Engineer: What surface does this minibinder cover on its target, the ribosome-recycling factor from Bifidobacteriaceae?

The target sequence is: MPAIVDQALEQMNKSVEATKENFMGIRTGRANPALLNGIMVDYYGAPTPIKAVASIGVPEPRTLSVTPFDASQANAVEKAIRDSDLGVSPNRDGNVIRVTMPELTEDRRKEYVKLAKTKAEEGKVAVRNIRRKTKESIDKSVKDGEIGEDEGDRLQKELDKVTKQVTDSLDALLEGKQKEIMEV

The 65-residue starting binder is: DPEIQELKREVGRAKNEEEIIEILRKLGKKMRRLKAGKDKKRNARKEKQVKAMIRSLIRKLRKLQ

A model of the two together, with the target as the first chain:
């Protein structure tokens, strides 16, 4: 990959990463085992990460299932979840502790879809700006005689190719986020 | 206690998260048996040893993360 196009792609990928970060900020209440990462359970007098003492599953889009490896620890695990900053009320069914995230209202879903679309479009604008600046640099190099017109044409075609690849990636991220919002 | 000695060896050999979790389960079982036992003074010493092994494994687990 030509160095100037590779540099443009690197900058475009930073826009993709920024869009991913923005999407993580849209909290849908979708269940994710990582939500429990900060929870410590009293395991025979030692504060122990919940993942070390329990199996964590996602049986439904908004539900975590937490099954202690040691059934005698079910009360301690439940208490740790209840006392956590997740703000949830776990329900116990025998040895399994279930944690259900609040359901999104229809108005909230529409708001989040609109926000996700806006953030993805901002990402595309950033990508197009990087393409524009890179094109200007290529054109200047041709005009100054640093590269020939054929090499300039080749670089432009490659730039357009990576631009499309990155914008398609942003579309895929948006589609995935919209699906997440509609399923919760 | 032969069981505690074997558990100590397992703690020293543990290299990954899966092994650590399995040993933690074994330590939990040992602790329950000790707390249910009749000889409270003797078992209190063993409980201390088991707690120390649990803490050691938690430190190992944190380093892997």
């Amino acid at each position: 990959m030509p160095a100037i196009v590779d540099q443009a792609l690197e900058q475009m990928n930073k826009s993709v990463e920024a869009t991913k970060e923005n999407f993580m900020g849209i909290r849908t209440g979708r269940a994710n085992p990582a939500l429990l990462n900060g929870i410590m359970v009293d395991y025979y007098g030692a504060p122990t990460p919940i993942k070390a003492v329990a199996s964590i599953g996602v049986p439904e889009p908004r539900t975590l299932s937490v099954t202690p490896f040691d059934a005698s620890q079910a009360n301690a695990v439940e208490k740790a979840i209840r006392d956590s900053d997740l703000g949830v009320s776990p329900n116990r069914d025998g040895n399994v502790i279930r944690v259900t995230m609040p359901e999104l209202t229809e108005d909230r879903r529409k708001e989040y879809v609109k926000l996700a679309k806006t953030k993805a479009e901002e990402g595309k604008v950033a990508v197009r700006n990087i393409r524009r600046k890179t094109k200007e640099s290529i054109d200047k190099s041709v005009k100054d005689g640093e590269i020939g017109e054929d090499e300039g044409d080749r670089l432009q075609k490659e730039l357009d190719k990576v631009t499309k690849q990155v914008t398609d990636s942003l579309d895929a991220l948006l589609e995935g986020k919209q699906k997440e919002i509609m399923e919760v | 206690d032969p069981e505690i000695q074997e558990l100590k060896r397992e703690v020293g050999r543990a290299k990954n998260e899966e092994e650590i979790i399995e040993i933690l389960r074994k330590l939990g079982k040992k602790m329950r048996r000790l707390k249910a036992g009749k000889d409270k003074k003797r078992n209190a010493r063993k409980e201390k040893q088991v707690k120390a092994m649990i803490r050691s494994l938690i430190r190992k687990l944190r380093k892997l993360q």

Analyst: Its second and third helices cover the target's stretch from Asn37 to Ala54, plus a loop carrying Phe69 and Asp70. Tyr43, Tyr44, Pro49 and Ala52 offer nonpolar surface, while Thr48 offers a hydroxyl and Lys51 a charge. All structures and binding outcomes here come from a model's assessment of each variant's interface, not from measurement.

Engineer: The binder's Arg55 only grazes target Ala46. What about phenylalanine in place of Arg55?

Analyst: Predicted affinity stays about level. The ring rests against Ala46, but that small contact apparently adds little. The starting design remains the incumbent, the best so far, on which each candidate is built.

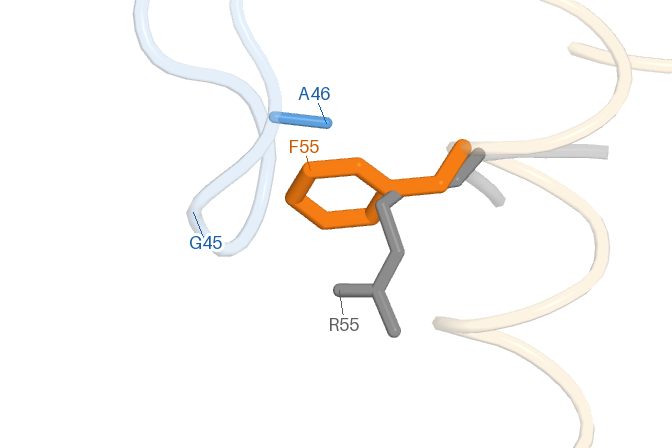
Phenylalanine in place of Arg55 near target Gly45 and Ala46, with the old side chain gray, the new one orange and target residues blue. Only one of the repeated predictions is pictured each time, with dashes for its possible hydrogen bonds; the discussion ignores those that don't recur across predictions.

Engineer: Binder Leu24 lies against target Tyr43 and makes a backbone hydrogen bond to it. How does arginine in place of Leu24 fare?

Analyst: It is predicted to be severely damaging. No reliable pose emerges, so the new contacts are unknown. A long, charged side chain probably suits this nonpolar spot poorly.

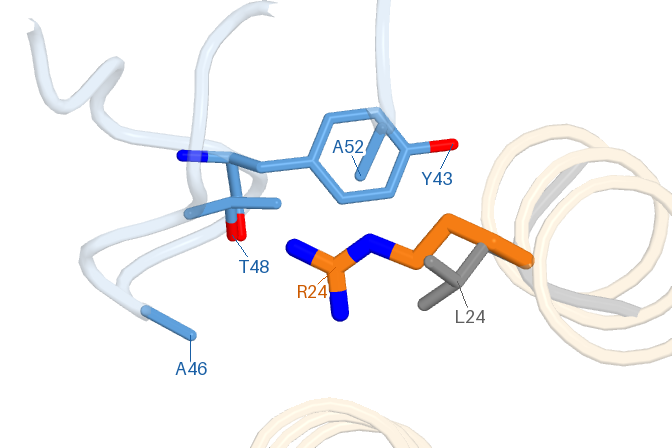
Arginine in place of Leu24, overlaid on the earlier pose, with target Tyr43, Ala46, Thr48 and Ala52.

Engineer: And tyrosine in place of the binder's own Lys51, which brushes target Tyr44?

Analyst: Predicted binding is far weaker, again without a trustworthy pose. The lysine's marginal contact doesn't explain so large a loss.

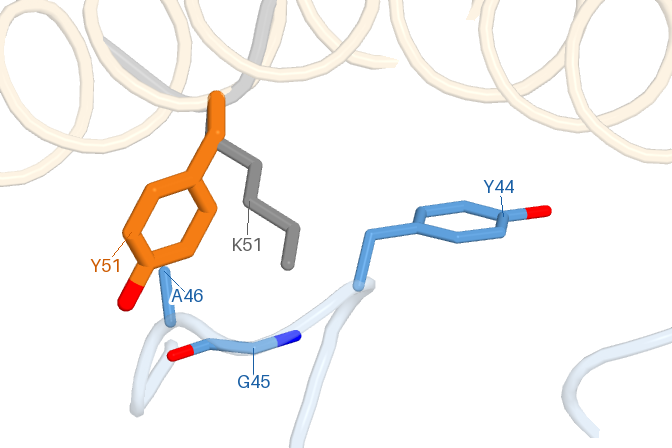
Tyrosine in place of binder Lys51, overlaid on the earlier pose, with target Tyr44, Gly45 and Ala46.

Engineer: Binder Met31 leans on target Tyr44. What does isoleucine in place of Met31 do?

Analyst: The change is predicted to be tolerated, and the incumbent stays. Isoleucine meets the same ring, suggesting that either hydrophobic shape serves.

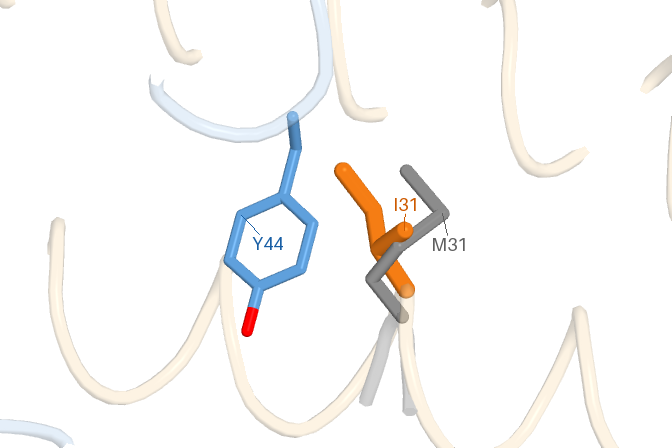
Isoleucine in place of Met31, beside target Tyr44.

Engineer: On the third helix, Ile58 sits against target Thr48 and Pro49. What about serine in place of Ile58?

Analyst: Predicted affinity increases, and this candidate becomes the incumbent. Serine still touches Thr48 and now hydrogen-bonds to it, while binder Arg62 gains contact with target Met40. A smaller, polar side chain may let the helix settle against the target's strand.

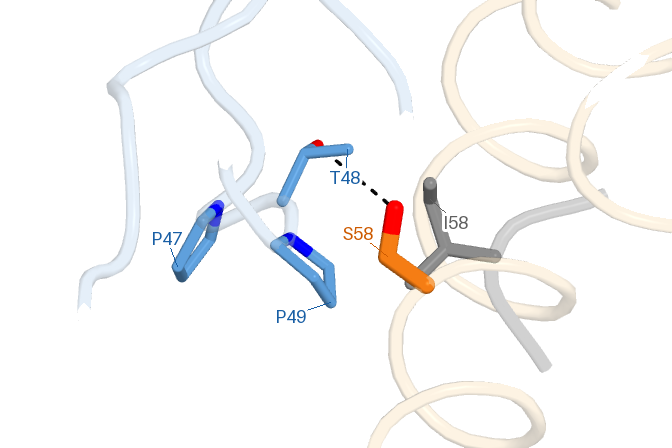
Serine in place of Ile58, with target Pro47, Thr48 and Pro49.

Engineer: With Ser58 carried forward, Leu24 still has its backbone bond to target Tyr43. What happens with tyrosine in place of Leu24?

Analyst: That is predicted to diminish binding. The ring reaches target Thr48, Pro49 and Ala52, but binder Ser58 trades Thr48 for the backbone of target Pro47, and binder Lys51 leaves target Gly45. Either the ring's bulk or its hydroxyl could be responsible.

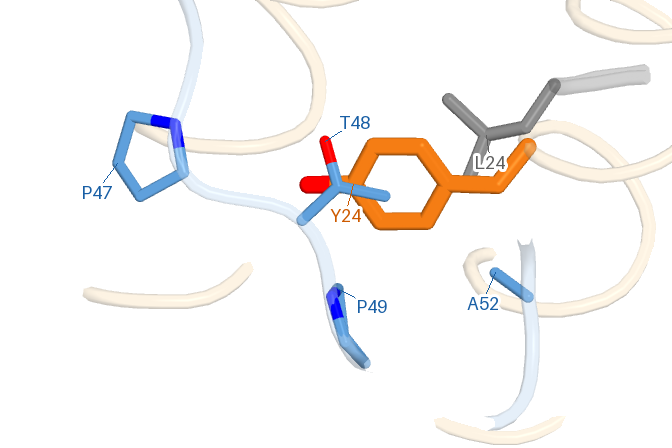
Tyrosine in place of Leu24, with target Pro47, Thr48, Pro49 and Ala52.

Engineer: And phenylalanine in place of that same Leu24?

Analyst: Predicted binding is about the same as the incumbent's, so leucine stays. Phenylalanine contacts target Thr48 and Ala52, and Ser58 makes the same trade. That points to tyrosine's hydroxyl as the likely liability, since burying a polar group is costly, and it fits the arginine result too.

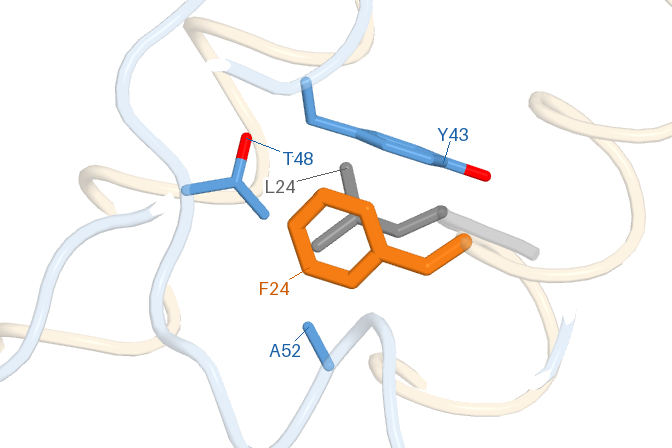
Phenylalanine in place of Leu24, with target Tyr43, Thr48 and Ala52.

Engineer: Binder Arg25 lies on target Phe69. How about valine in place of Arg25?

Analyst: Predicted affinity hardly moves, and the change isn't kept. Valine also touches Phe69, while binder Arg55 picks up target Ala46 and the Gly45 backbone. Covering Phe69 doesn't seem to require a charge.

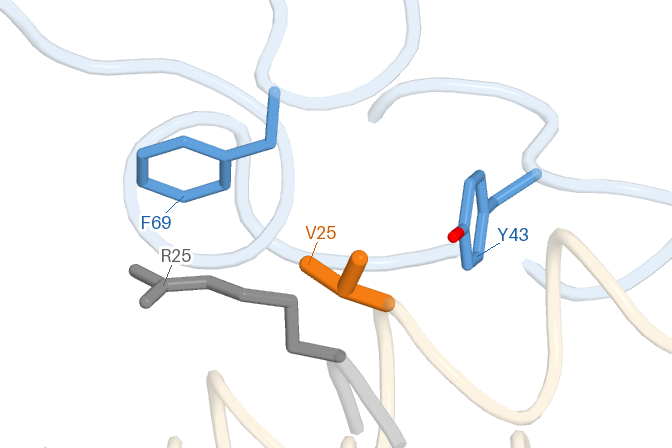
Valine in place of Arg25, with target Tyr43 and Phe69.

Engineer: Binder Arg62 contacts target Met40 and Pro49 and hydrogen-bonds to the Pro47 backbone. What follows from leucine in place of Arg62?

Analyst: It is predicted to be tolerated, without displacing the incumbent. Leucine keeps both nonpolar contacts, and binder Ser58 takes up a bond to Pro47, perhaps offsetting the one lost.

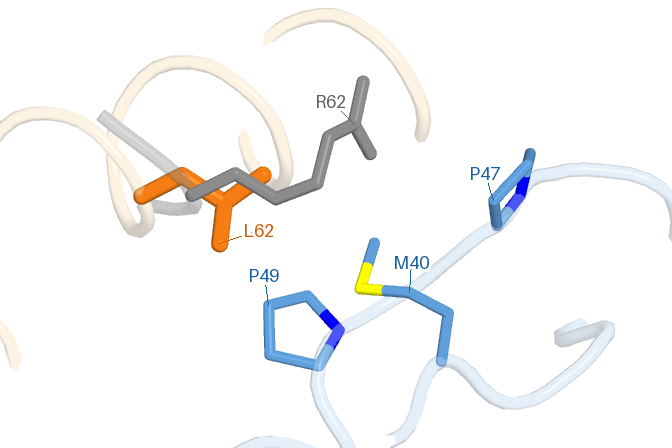
Leucine in place of Arg62, with target Met40, Pro47 and Pro49.

Engineer: Binder Ile21 touches target Ala52, and binder Arg32 forms a salt bridge with target Asp70. What about glutamine in place of both Ile21 and Arg32?

Analyst: Predicted affinity decreases. Gln21 hydrogen-bonds to the backbone of target Lys51, and Gln32 to target Tyr44, Asp70 and Ser72, while binder Ser58 loses its packing against Thr48. The new bonds may not repay the cost of shedding water and losing the salt bridge, but neither change can be blamed alone.

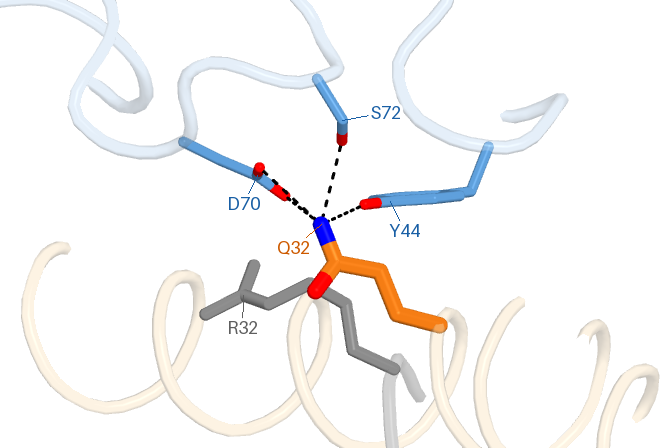
Glutamine in place of Arg32, with target Tyr44, Asp70 and Ser72.

Engineer: Another candidate has methionine in place of Glu47, which has no lasting target contact, and tyrosine in place of Leu61, which touches target Pro49. How does it do?

Analyst: The pair is predicted to boost binding, and both changes carry forward. Tyr61 keeps Pro49 and hydrogen-bonds to the backbone of target Asn37, while Met47 finds no steady partner. Binder Ile21 and Leu24 gain contact with Pro49, and Leu24 with Ala52. Leu24's bond to Tyr43 disappears, as do the salt bridges from binder Glu17 and Arg32 to target Lys51 and Asp70. Better packing plausibly outweighs those losses, though the two changes' contributions can't be separated.

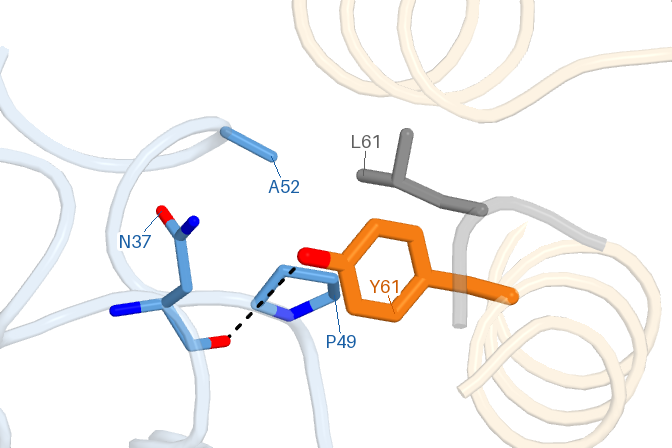
Tyrosine in place of Leu61, with target Asn37, Pro49 and Ala52.

Engineer: In this incumbent, Ile54 rests on target Tyr43. What does lysine in place of Ile54 do?

Analyst: Predicted binding is essentially unchanged, so the incumbent stands. Lysine touches and hydrogen-bonds to target Thr48, and Glu17's salt bridge returns, but binder Arg55 leaves target Ala46. The gains and losses may cancel.

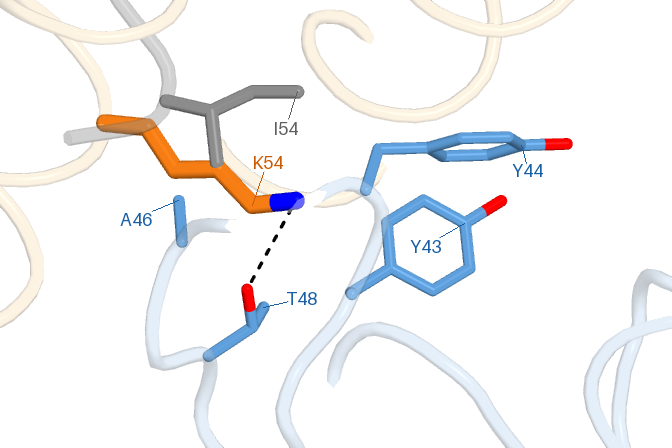
Lysine in place of Ile54, with target Tyr43, Tyr44, Ala46 and Thr48.

Engineer: Binder Ile21 now contacts target Pro49, Lys51 and Ala52, and binder Arg32 lies against Asp70. What about tyrosine in place of Ile21 with methionine in place of Arg32?

Analyst: Predicted affinity decreases sharply. Met32 still meets Asp70, but Tyr21 only skims target Lys51 and Ala52. The binder also loses Leu24's contact with Pro49, Tyr61's bond to Asn37 and Arg62's contact with Met40. The large ring may unseat the binder, although the methionine could contribute too.

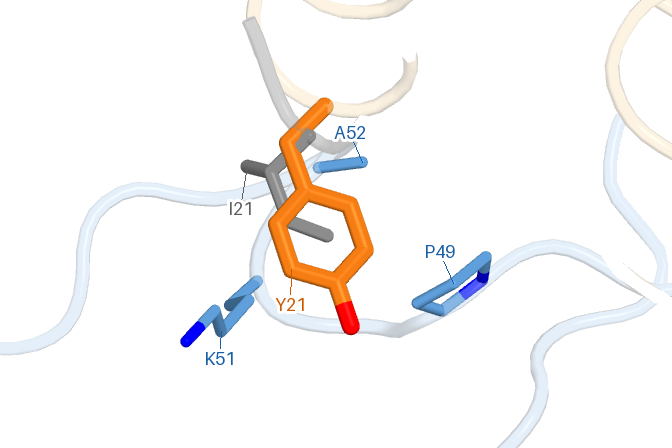
Tyrosine in place of Ile21, with target Pro49, Lys51 and Ala52.

Engineer: Back at the binder residue resting on target Tyr43, how does tyrosine in place of Ile54 fare?

Analyst: It is predicted to be very damaging. Yet the ring contacts target Tyr43, Ala46 and Thr48 and hydrogen-bonds to Thr48. Binder Arg55 loses Ala46, but that also happens with lysine, so the contacts don't explain the drop. Perhaps a rigid ring fits here only with strain.

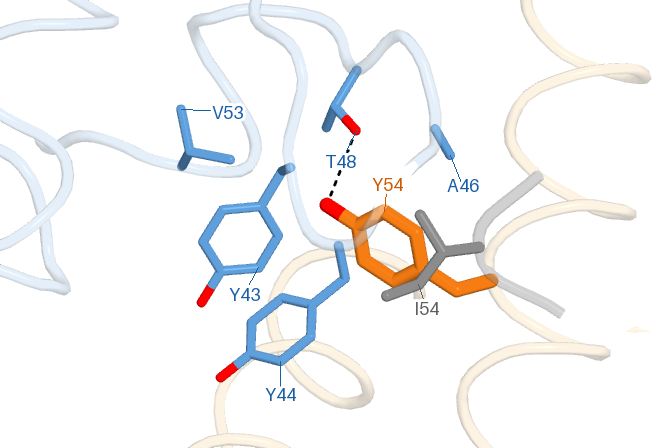
Tyrosine in place of Ile54, with target Tyr43, Tyr44, Ala46, Thr48 and Val53.

Engineer: And methionine in place of Ile54, at that same Tyr43 contact?

Analyst: This change is predicted to be advantageous and joins the incumbent. Methionine spans target Tyr43, Ala46 and Thr48, binder Arg55 keeps Ala46, and Glu17 regains its salt bridge with target Lys51. Flexibility probably lets both lysine and methionine fit where tyrosine struggles, with the uncharged methionine better matching the surface.

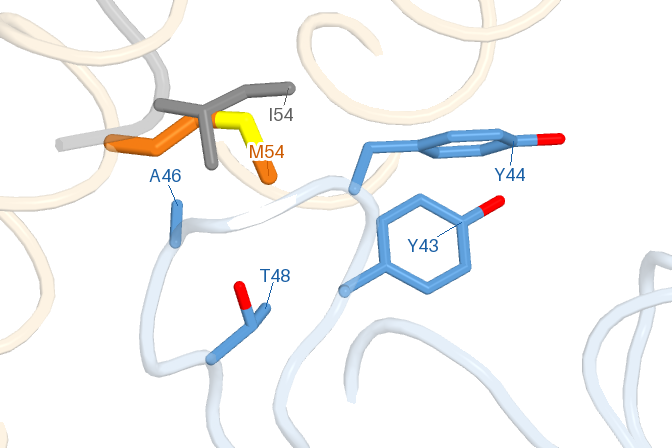
Methionine in place of Ile54, with target Tyr43, Tyr44, Ala46 and Thr48.

Engineer: Binder Ser58 now hydrogen-bonds to the backbone of target Pro47. What about threonine in place of Ser58?

Analyst: Predicted affinity holds about steady, so serine stays. Threonine keeps the bond and adds contact with target Met40 and Pro49. The shared hydroxyl and modest size seem to matter more than the extra methyl.

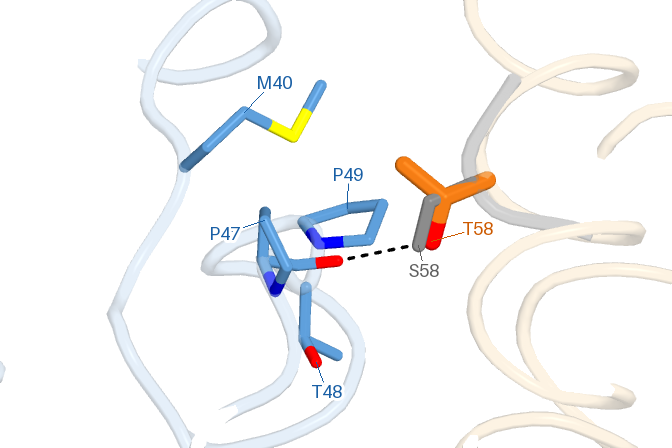
Threonine in place of Ser58, with target Met40, Pro47, Thr48 and Pro49.

Engineer: Which design comes out best overall?

Analyst: The one with methionine in place of both Glu47 and Ile54, serine in place of Ile58 and tyrosine in place of Leu61. Its predicted binding is far stronger than the starting design's, and its interface is modelled with confidence.

Its sequence is: DPEIQELKREVGRAKNEEEIIEILRKLGKKMRRLKAGKDKKRNARKMKQVKAMMRSLSRKYRKLQ

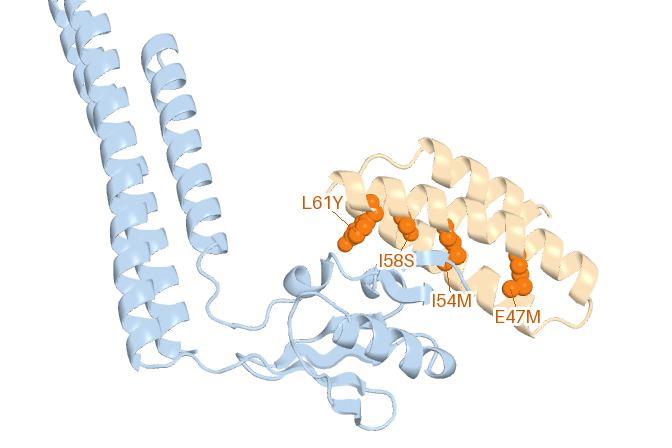
The whole final complex, with the target pale blue, the binder pale orange and side chains that differ from the start as orange spheres.

Engineer: So what does this target want from a binder?

Analyst: On the binder's second helix, the predictions favor nonpolar side chains over target Pro49 and Ala52: isoleucine at 21, and leucine or phenylalanine at 24. Position 25 covers target Phe69 with arginine or valine, and position 31 covers Tyr44 with methionine or isoleucine.

On the third helix, they favor a flexible hydrophobic residue at 54, across target Tyr43, Ala46 and Thr48, and a small hydroxyl-bearing one at 58, by the Pro47 backbone. Tyrosine at 61 reaches target Asn37 and Pro49, though its benefit is seen only together with Met47. Arginine or leucine at 62 covers target Met40.

They disfavor charged or polar side chains at 24, tyrosine at binder position 51 or 54, and both paired replacements of Ile21 and Arg32. Added contacts and hydrogen bonds don't by themselves raise predicted affinity, so choose each side chain for its fit and polarity.